Substitutions in a minibinder directed at ribosomal protein bL21

The surface that the binder covered on large ribosomal subunit protein bL21 consisted of β-strands and adjoining loops, with hydrophobic side chains lying among polar and charged ones. The binder was a helical protein of 85 residues that met this surface mainly through its first and fourth helices. All structures, and all effects on binding, were computed rather than measured.

Target sequence: MYAIIMTGGKQYRVSEGDTLRVEKLPAEVGEKVVLDKVLAVGEGADLKVGNPYVEGAKVTASVQAQDKAPKIIVFKYKPKKNYRRKQGHRQPYTQLQIEKIEIQ

Starting binder sequence: QSAMTVILALKLAKDQLKPLVSKKDVKEFARLAKNFENNPTKRTFRKILRFMLYLIKKLKKTDKDKSRKARRLYNGLFKLFQMFQ

In silico complex, binder last:
């Protein structure tokens, strides 16, 4: 069973047992979260599509981590004397373990 | 529904289609899905739906069970098409 979920303004294809990095959620590590913005569910040959959300569908996940992505170094070319400035950026994320996909 | 939602659904649908049709037919579905990804319009989506109808008709001649499964998948895709702006 697969689902397409919406969280943090982004869409994700998930299945039970997946580990997933999403936009930061306000939750503690070890806490269970319910993702109820389910856009579609696939099982076998069936594809259920929501309008916009599939009624009675939910995804249960546990929070594994609250962290930031590794730094990326962005070289910006500027018309200033100091052309080789490093910019560090680390995107905040919540790492989830997908436990269950349900339709009631 | 957004183009990204449709793109993800088409990737899921490709996996649902694999056990039903030939590798050649899966490749053609993927090509049409890529065309939608590159130009997300109702026209490019409709081409995918038309190809699915061709597959359903072809399967009906050889394997009615797979033809019914392909129609169930088509029905889901058609609902998504109706909601796509």
């Amino acid at each position: 069973m697969y689902a397409i979920i919406m969280t943090g303004g982004k869409q994700y294809r998930v299945s039970e047992g997946d580990t997933l990095r999403v936009e930061k959620l306000p939750a503690e590590v070890g806490e269970k979260v319910v993702l109820d913005k389910v856009l579609a569910v696939g099982e076998g040959a069936d594809l259920k599509v929501g309008n916009p959300y599939v009624e009675g569908a939910k995804v249960t996940a546990s929070v594994q981590a609250q962290d930031k992505a590794p730094k990326i170094i962005v070289f910006k070319y500027k018309p200033k004397k100091n052309y080789r400035r490093k910019q560090g950026h680390r995107q905040p994320y919540t790492q989830l373990q997908i436990e269950k996909i349900e339709i009631q | 529904q957004s183009a990204m939602t449709v793109i993800l659904a088409l990737k899921l649908a490709k996996d649902q289609l694999k056990p039903l049709v030939s590798k050649k037919d899966v490749k053609e579905f993927a090509r049409l899905a890529k065309n939608f990804e590159n130009n997300p319009t109702k026209r490019t989506f409709r081409k995918i739906l038309r190809f699915m109808l061709y597959l359903i008709k072809k399967l009906k001649k050889t394997d009615k069970d797979k033809s019914r499964k392909a129609r169930r998948l088509y029905n889901g895709l058609f609902k998504l098409f109706q909601m796509f702006q």

Each step was compared with the parent sequence, meaning the best design up to that point. Substituted residues always belonged to the binder.

In the first step, glutamine 1 was changed to isoleucine and glutamine 16 to tryptophan; the binder was now predicted to bind far less readily. Gln1, in the N-terminal loop, had hydrogen bonded to the target backbone at Gly50 and Pro52, and Gln16, in helix 1, at Gly44 and Asp46. Neither replacement offered an amide side chain, but the variant could not be placed reliably, leaving the cause uncertain.

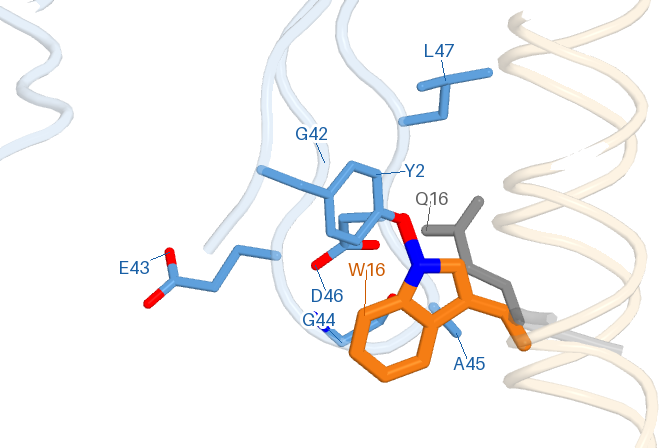
Glutamine 16 to tryptophan, with the old side chain gray, the new one orange and target residues, including Gly44 and Asp46, blue. Throughout, dashed lines are the polar contacts of just the one model drawn; the discussion ignores those that don't recur across predictions.

The reading on glutamine 1 to valine with lysine 11 to tyrosine was a loss in predicted affinity. Val1 kept no lasting contact, while Tyr11 in helix 1 only grazed target Arg13, as the lysine had. Either substitution could have been responsible.

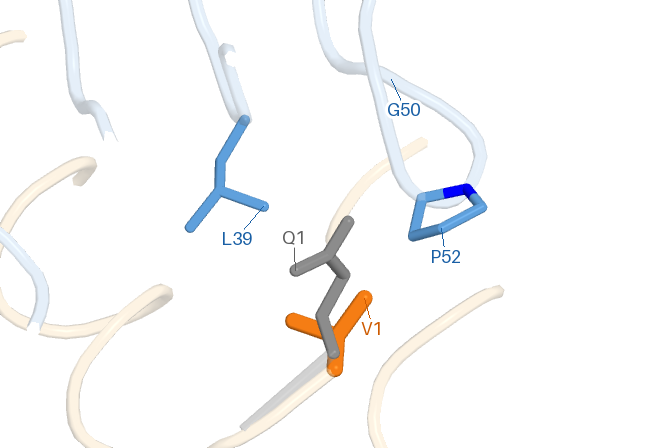
Glutamine 1 to valine, beside target Leu39, Gly50 and Pro52.

The threonine 5 to glutamine variant was expected to bind much less tightly than the parent sequence. Thr5, in helix 1, had rested against target Leu39, and its replacement left no dependable model of the complex. A longer, flexible polar side chain may have fitted poorly against that leucine.

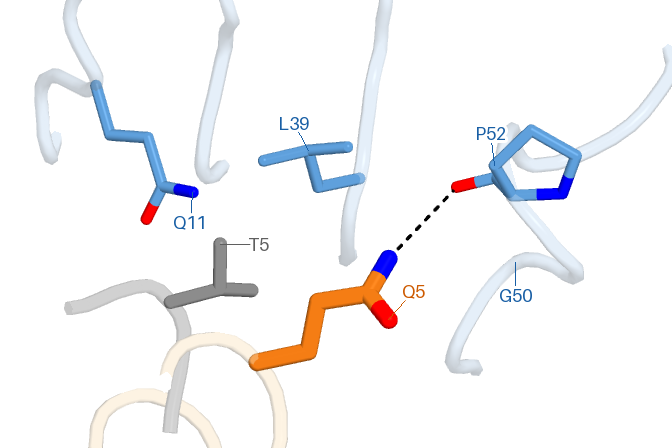
Threonine 5 to glutamine, near target Gln11 and Leu39.

With glutamine 16 to asparagine and arginine 72 to aspartate included, the binder was predicted to underperform the parent sequence badly. No clear binding mode emerged. Asparagine may have been too short to reach the target backbone, and aspartate put a like charge where Arg72, in helix 4, had formed a salt bridge with target Asp46.

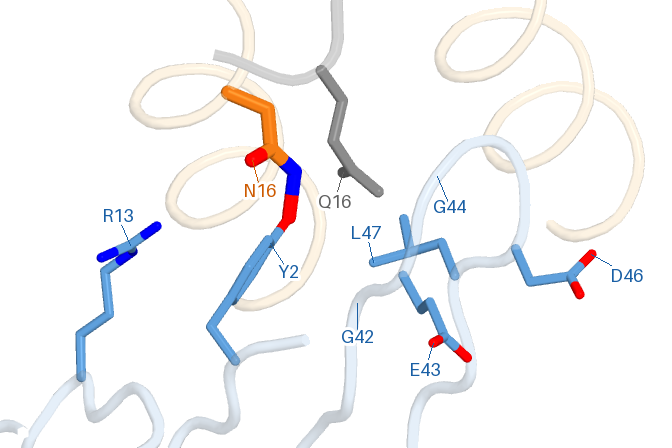
Glutamine 16 to asparagine, beside target Gly44 and Asp46.

The leucine 73 to glutamine mutant looked like a large setback for predicted binding. Leu73, in helix 4, had made a backbone-to-backbone hydrogen bond with target Ala45. Glutamine could in principle do the same, so that contact did not explain why the variant lacked a trustworthy placement. The leucine side chain perhaps supported local hydrophobic packing.

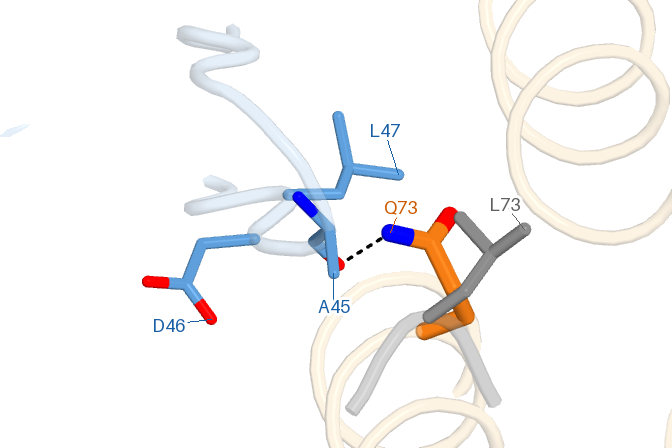
Leucine 73 to glutamine, with target Ala45, Asp46 and Leu47.

Glutamine 1 was next changed to methionine, arginine 72 to phenylalanine and leucine 80 to tyrosine; the modelled binder bound far less readily. The substitutions removed the side chains that bonded to the target backbone at Gly50 and Pro52 and to target Asp46, and enlarged the helix 4 residue lying against target Val49. The resulting complex was too uncertain to interpret.

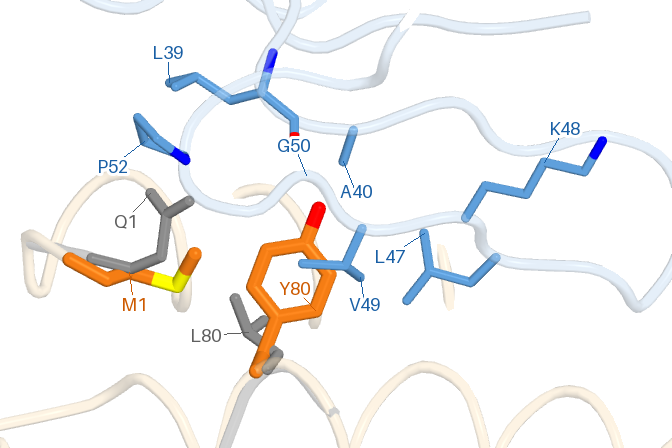
Leucine 80 to tyrosine and glutamine 1 to methionine, laid onto the parent's pose near target Val49, Gly50 and Pro52.

For methionine 4 to serine, leucine 8 to alanine and leucine 77 to lysine, the assessment was a large loss in computed affinity. In helix 1, Met4 had lain against target Gln11, and Leu8 against target Ile4 and Gln11; in helix 4, Leu77 had met target Leu47. No convincing arrangement was found, plausibly because both helices lost nonpolar surface at once.

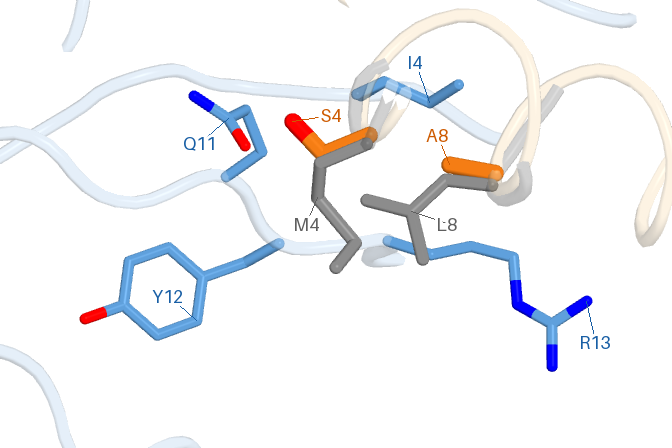
Leucine 8 to alanine and methionine 4 to serine, laid onto the parent's pose near target Ile4 and Gln11.

The methionine 4 to glutamate variant was expected to bind more tightly than the parent sequence. Glu4 lay against target Gln11 just as methionine had, so the contacts gave no clear reason, although a carboxylate may have suited that polar neighbour. This variant replaced the starting design as the parent sequence.

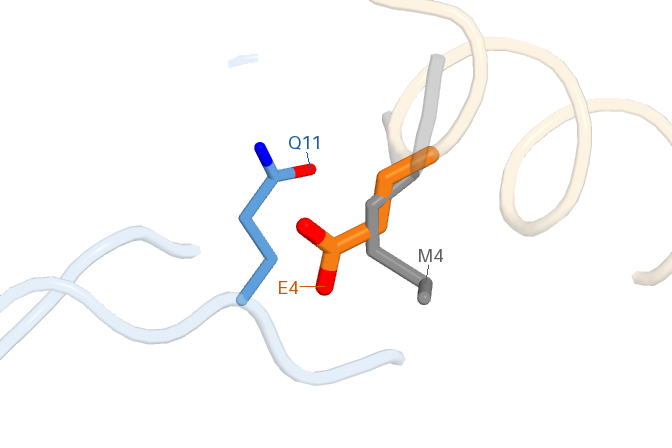
Methionine 4 to glutamate, beside target Gln11.

Carrying lysine 11 to aspartate and arginine 72 to lysine, the binder was predicted to outbind the parent sequence. Where a positive lysine had merely brushed target Arg13, Asp11 formed a salt bridge and a backbone hydrogen bond, and the binder's Leu12 now also reached that arginine. Lys72 touched target Asp46 without the former salt bridge. The new charge pairing was the likelier source of the gain, though it was not tested alone. Both substitutions were carried forward.

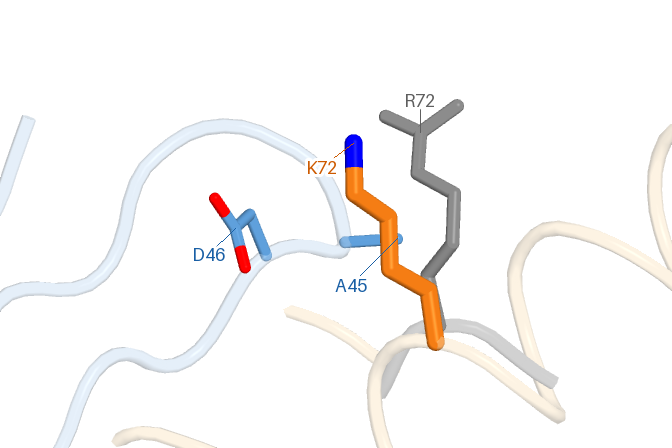
Arginine 72 to lysine, beside target Ala45 and Asp46.

The mutant combining glutamate 4 to methionine, leucine 12 to isoleucine and lysine 72 to arginine looked like an improvement in predicted binding. Ile12, in helix 1, kept target Tyr2, Ile4 and Arg13 as neighbours but gave up Gly42 and Leu47. Arg72 recovered the salt bridge to target Asp46, Met4 stayed against target Gln11, and Leu8 gained contact with target Tyr12. The restored bridge or a better seating of helix 1 could have helped. All three substitutions passed into the parent sequence.

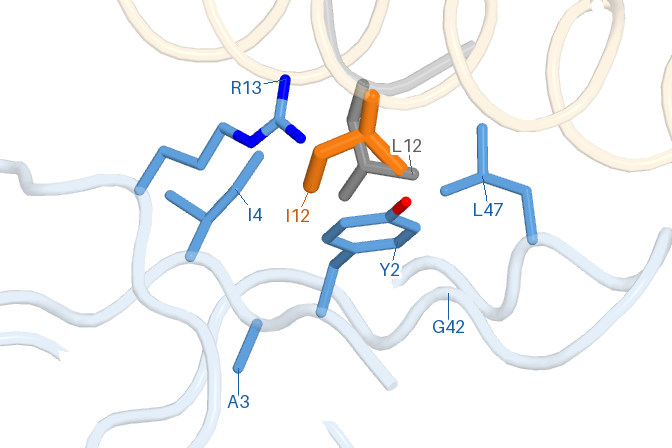
Leucine 12 to isoleucine, among target Tyr2, Ile4, Arg13, Gly42 and Leu47.

Lysine 69 was then changed to valine; the binder was predicted to bind less readily. Both residues, in helix 4, rested on target Ala45, and the binder's Gln16 even gained packing against target Gly44 and Ala45. The contacts thus did not account for the loss, though valine's low helix propensity might have contributed.

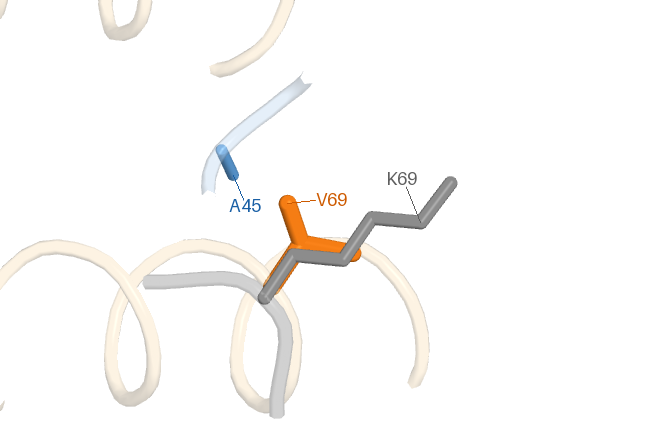
Lysine 69 to valine, beside target Ala45.

The reading on leucine 8 to glutamate with arginine 72 to tyrosine was a steep fall in predicted affinity. The variant's position on the target was unresolved. Burying a carboxylate where Leu8 had covered target Ile4, Gln11 and Tyr12 would probably be costly, and tyrosine could not form the salt bridge to target Asp46.

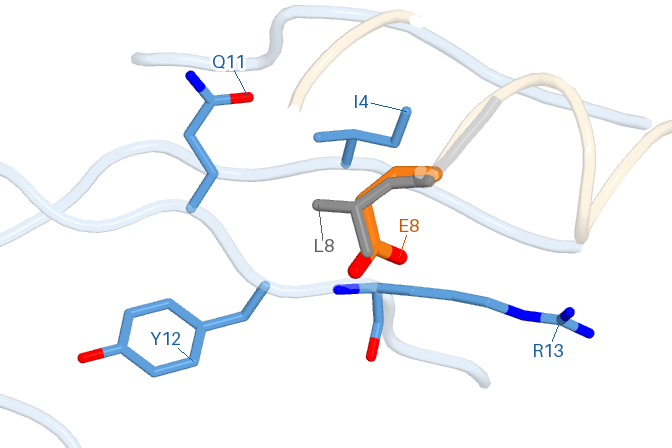
Leucine 8 to glutamate, laid onto the parent's pose near target Ile4, Gln11 and Tyr12.

The variant with leucine 8 to arginine and aspartate 15 to glycine was expected to bind far less tightly than the parent sequence. Arg8 still touched target Ile4 and Gln11, hydrogen bonding to the latter, but no longer reached Tyr12. Gly15 lost the aspartate's salt bridge to target Arg13. The binder's Ser2 and Met4 also let go of target Gln11, and Asp11 lost its backbone hydrogen bond, which suggested a loosening along helix 1.

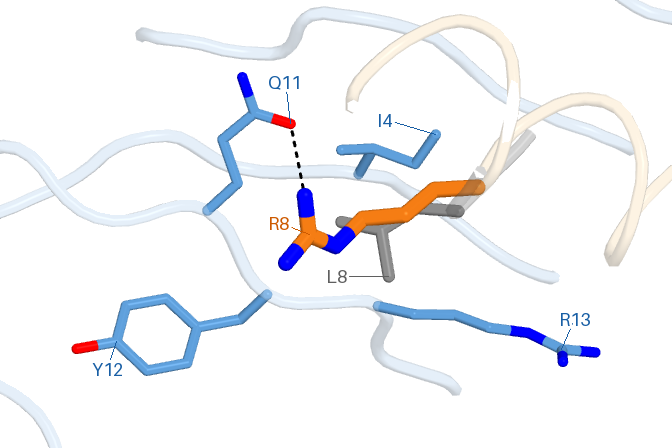
Leucine 8 to arginine, with target Ile4, Gln11, Tyr12 and Arg13.

With methionine 4 to isoleucine included, predicted binding tracked the parent sequence closely. The isoleucine lay against target Gln11 as methionine and glutamate had, implying that this contact accepted varied side chains. The substitution was not kept.

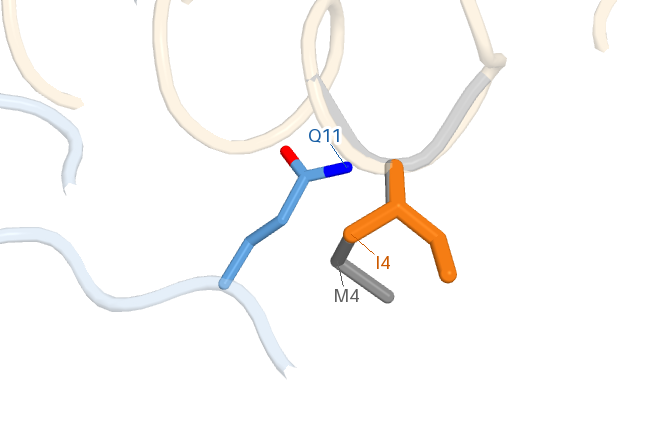
Methionine 4 to isoleucine, beside target Gln11.

The mutant bearing threonine 5 to tryptophan, aspartate 11 to glutamine and aspartate 15 to tyrosine looked like a setback in modelled binding. Trp5 spread over target Ile4, Gln11, Leu39 and Val49 but lacked the hydrogen bonds that Thr5 made to Gln11 in the parent, and the binder's Ser2 and Met4 lost that residue too. The new glutamine hydrogen bonded to target Arg13 and Tyr15 leaned on target Tyr2, leaving the arginine without its salt bridges. Broader packing apparently did not repay the lost polar interactions.

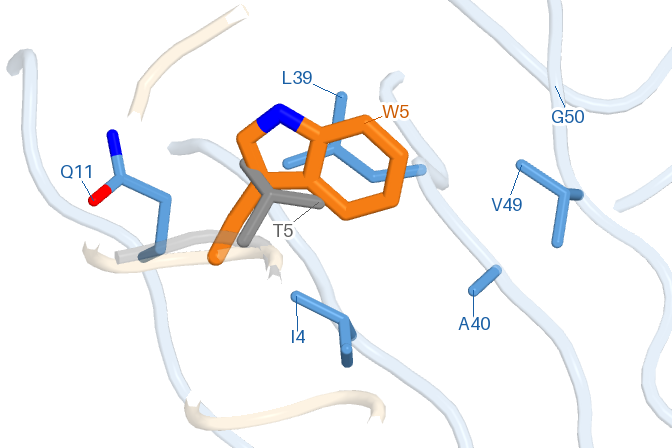
Threonine 5 to tryptophan, among target Ile4, Gln11, Leu39 and Val49.

Leucine 77 was changed to tyrosine, lysine 79 to alanine and methionine 83 to glutamine, all in helix 4; the binder was now predicted to bind far less readily. Tyr77 still met target Leu47, but Ala79 lost a hydrogen bond to the backbone of target Val49, and Gln83 only skimmed target Val49 and Asn51, where methionine had packed. Although the binder's Gln1 and Thr5 gained contacts, Gln16 and Lys69 lost theirs with target Gly44 to Asp46, so the whole binder may have shifted.

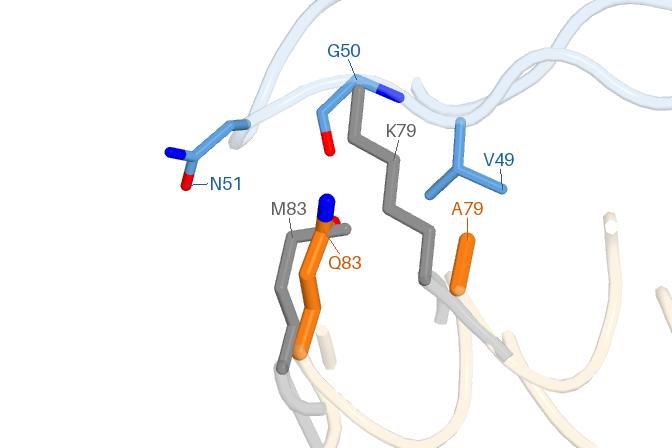
Methionine 83 to glutamine and lysine 79 to alanine, beside target Val49, Gly50 and Asn51.

For glutamine 1 to lysine, the assessment was no real difference in computed affinity. In this parent sequence Gln1 made only glancing contact, whereas Lys1 hydrogen bonded to the target backbone at Gly50 and Pro52. Bonds from a presumably mobile chain end seemed to add little, and the parent sequence was retained.

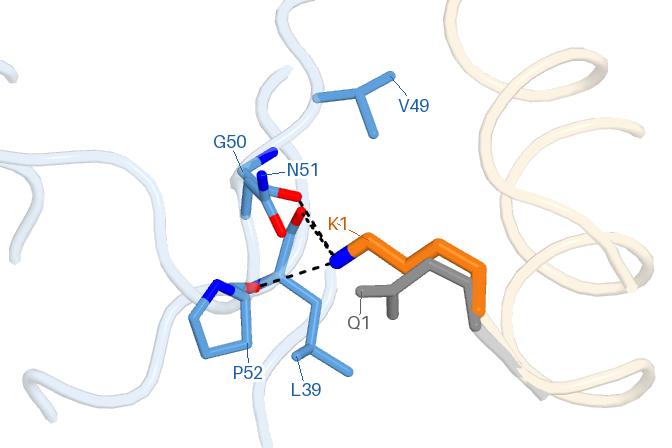
Glutamine 1 to lysine, near target Gly50, Asn51 and Pro52.

The variant with serine 2 to threonine and arginine 72 to asparagine was expected to bind about as well as the parent sequence. Thr2, in the N-terminal loop, preserved the hydrogen bond to target Gln11, and Asn72 replaced the salt bridge to target Asp46 with a hydrogen bond. A neutral polar partner therefore appeared sufficient, at least in this pairing. Neither substitution was carried forward.

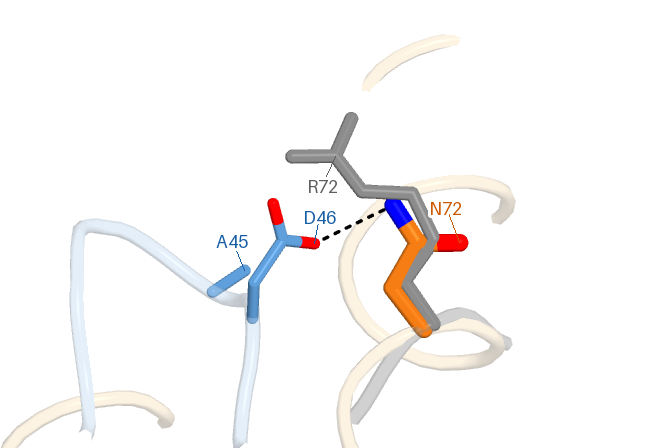
Arginine 72 to asparagine, beside target Ala45 and Asp46.

With glutamine 16 to arginine included, the binder was predicted to underperform the parent sequence. Arg16 lay against target Tyr2 and Gly44, but forfeited the hydrogen bonds to the target backbone and brought a positive charge close to target Arg13. Arg72 gained packing with target Asp46, while Lys69 and Leu77 parted from target Ala45 and Leu47, respectively. Lost hydrogen bonding and charge repulsion were both plausible causes.

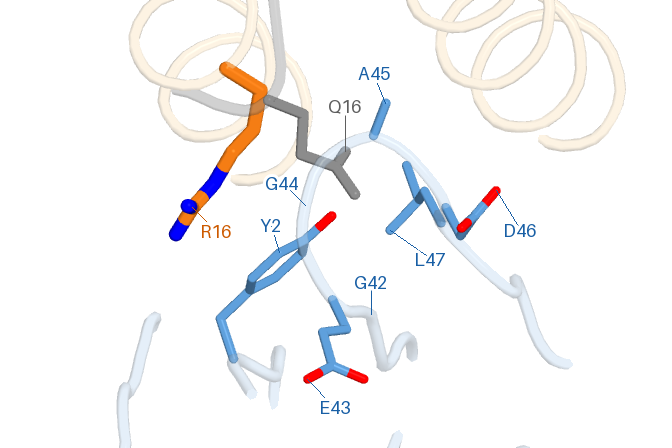
Glutamine 16 to arginine, near target Tyr2, Gly44 and Asp46.

The best design overall came from the tenth step. It differed from the start only by lysine 11 to aspartate and leucine 12 to isoleucine, yet its predicted binding was far better, and its interface was modelled with confidence.

Final binder sequence: QSAMTVILALDIAKDQLKPLVSKKDVKEFARLAKNFENNPTKRTFRKILRFMLYLIKKLKKTDKDKSRKARRLYNGLFKLFQMFQ

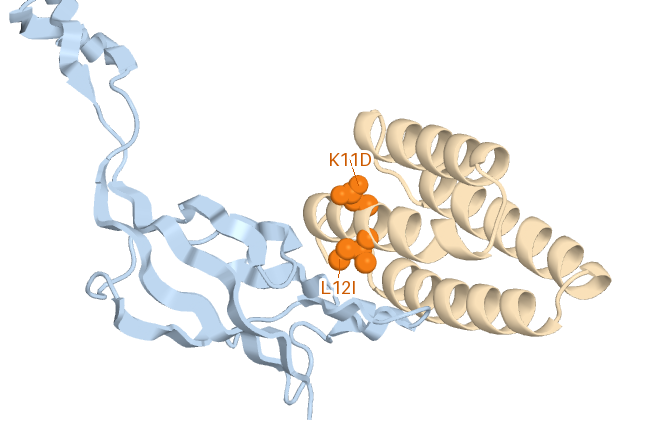
The whole final complex, with the target pale blue, the binder pale orange and the side chains that differ from the start as orange spheres.

Taken together, the predictions favored a first helix that offered acidic residues at positions 11 and 15 to target Arg13, and aliphatic residues at 8 and 12 to the strand surface around target Tyr2, Ile4 and Tyr12. They favored small hydroxyl side chains at 2 and 5 for hydrogen bonding to target Gln11, and glutamine at 16 for the target backbone at Gly44 and Asp46. In helix 4, the preferred design laid Leu73, Leu77, Leu80 and Met83 along target Leu47, Val49 and Asn51, with lysines at 69 and 79 and a hydrogen bond donor at 72, arginine or asparagine, facing target Asp46. Position 4 accepted several side chains, and position 1 accepted lysine.

Single substitutions argued against glutamine at 5 or 73, arginine at 16 and valine at 69. Less directly, because they came in combinations, the predictions also disfavored charged or small residues at 8, acidic or aromatic residues at 72, polar replacements along the hydrophobic face of helix 4, and removal of the acidic partners of target Arg13.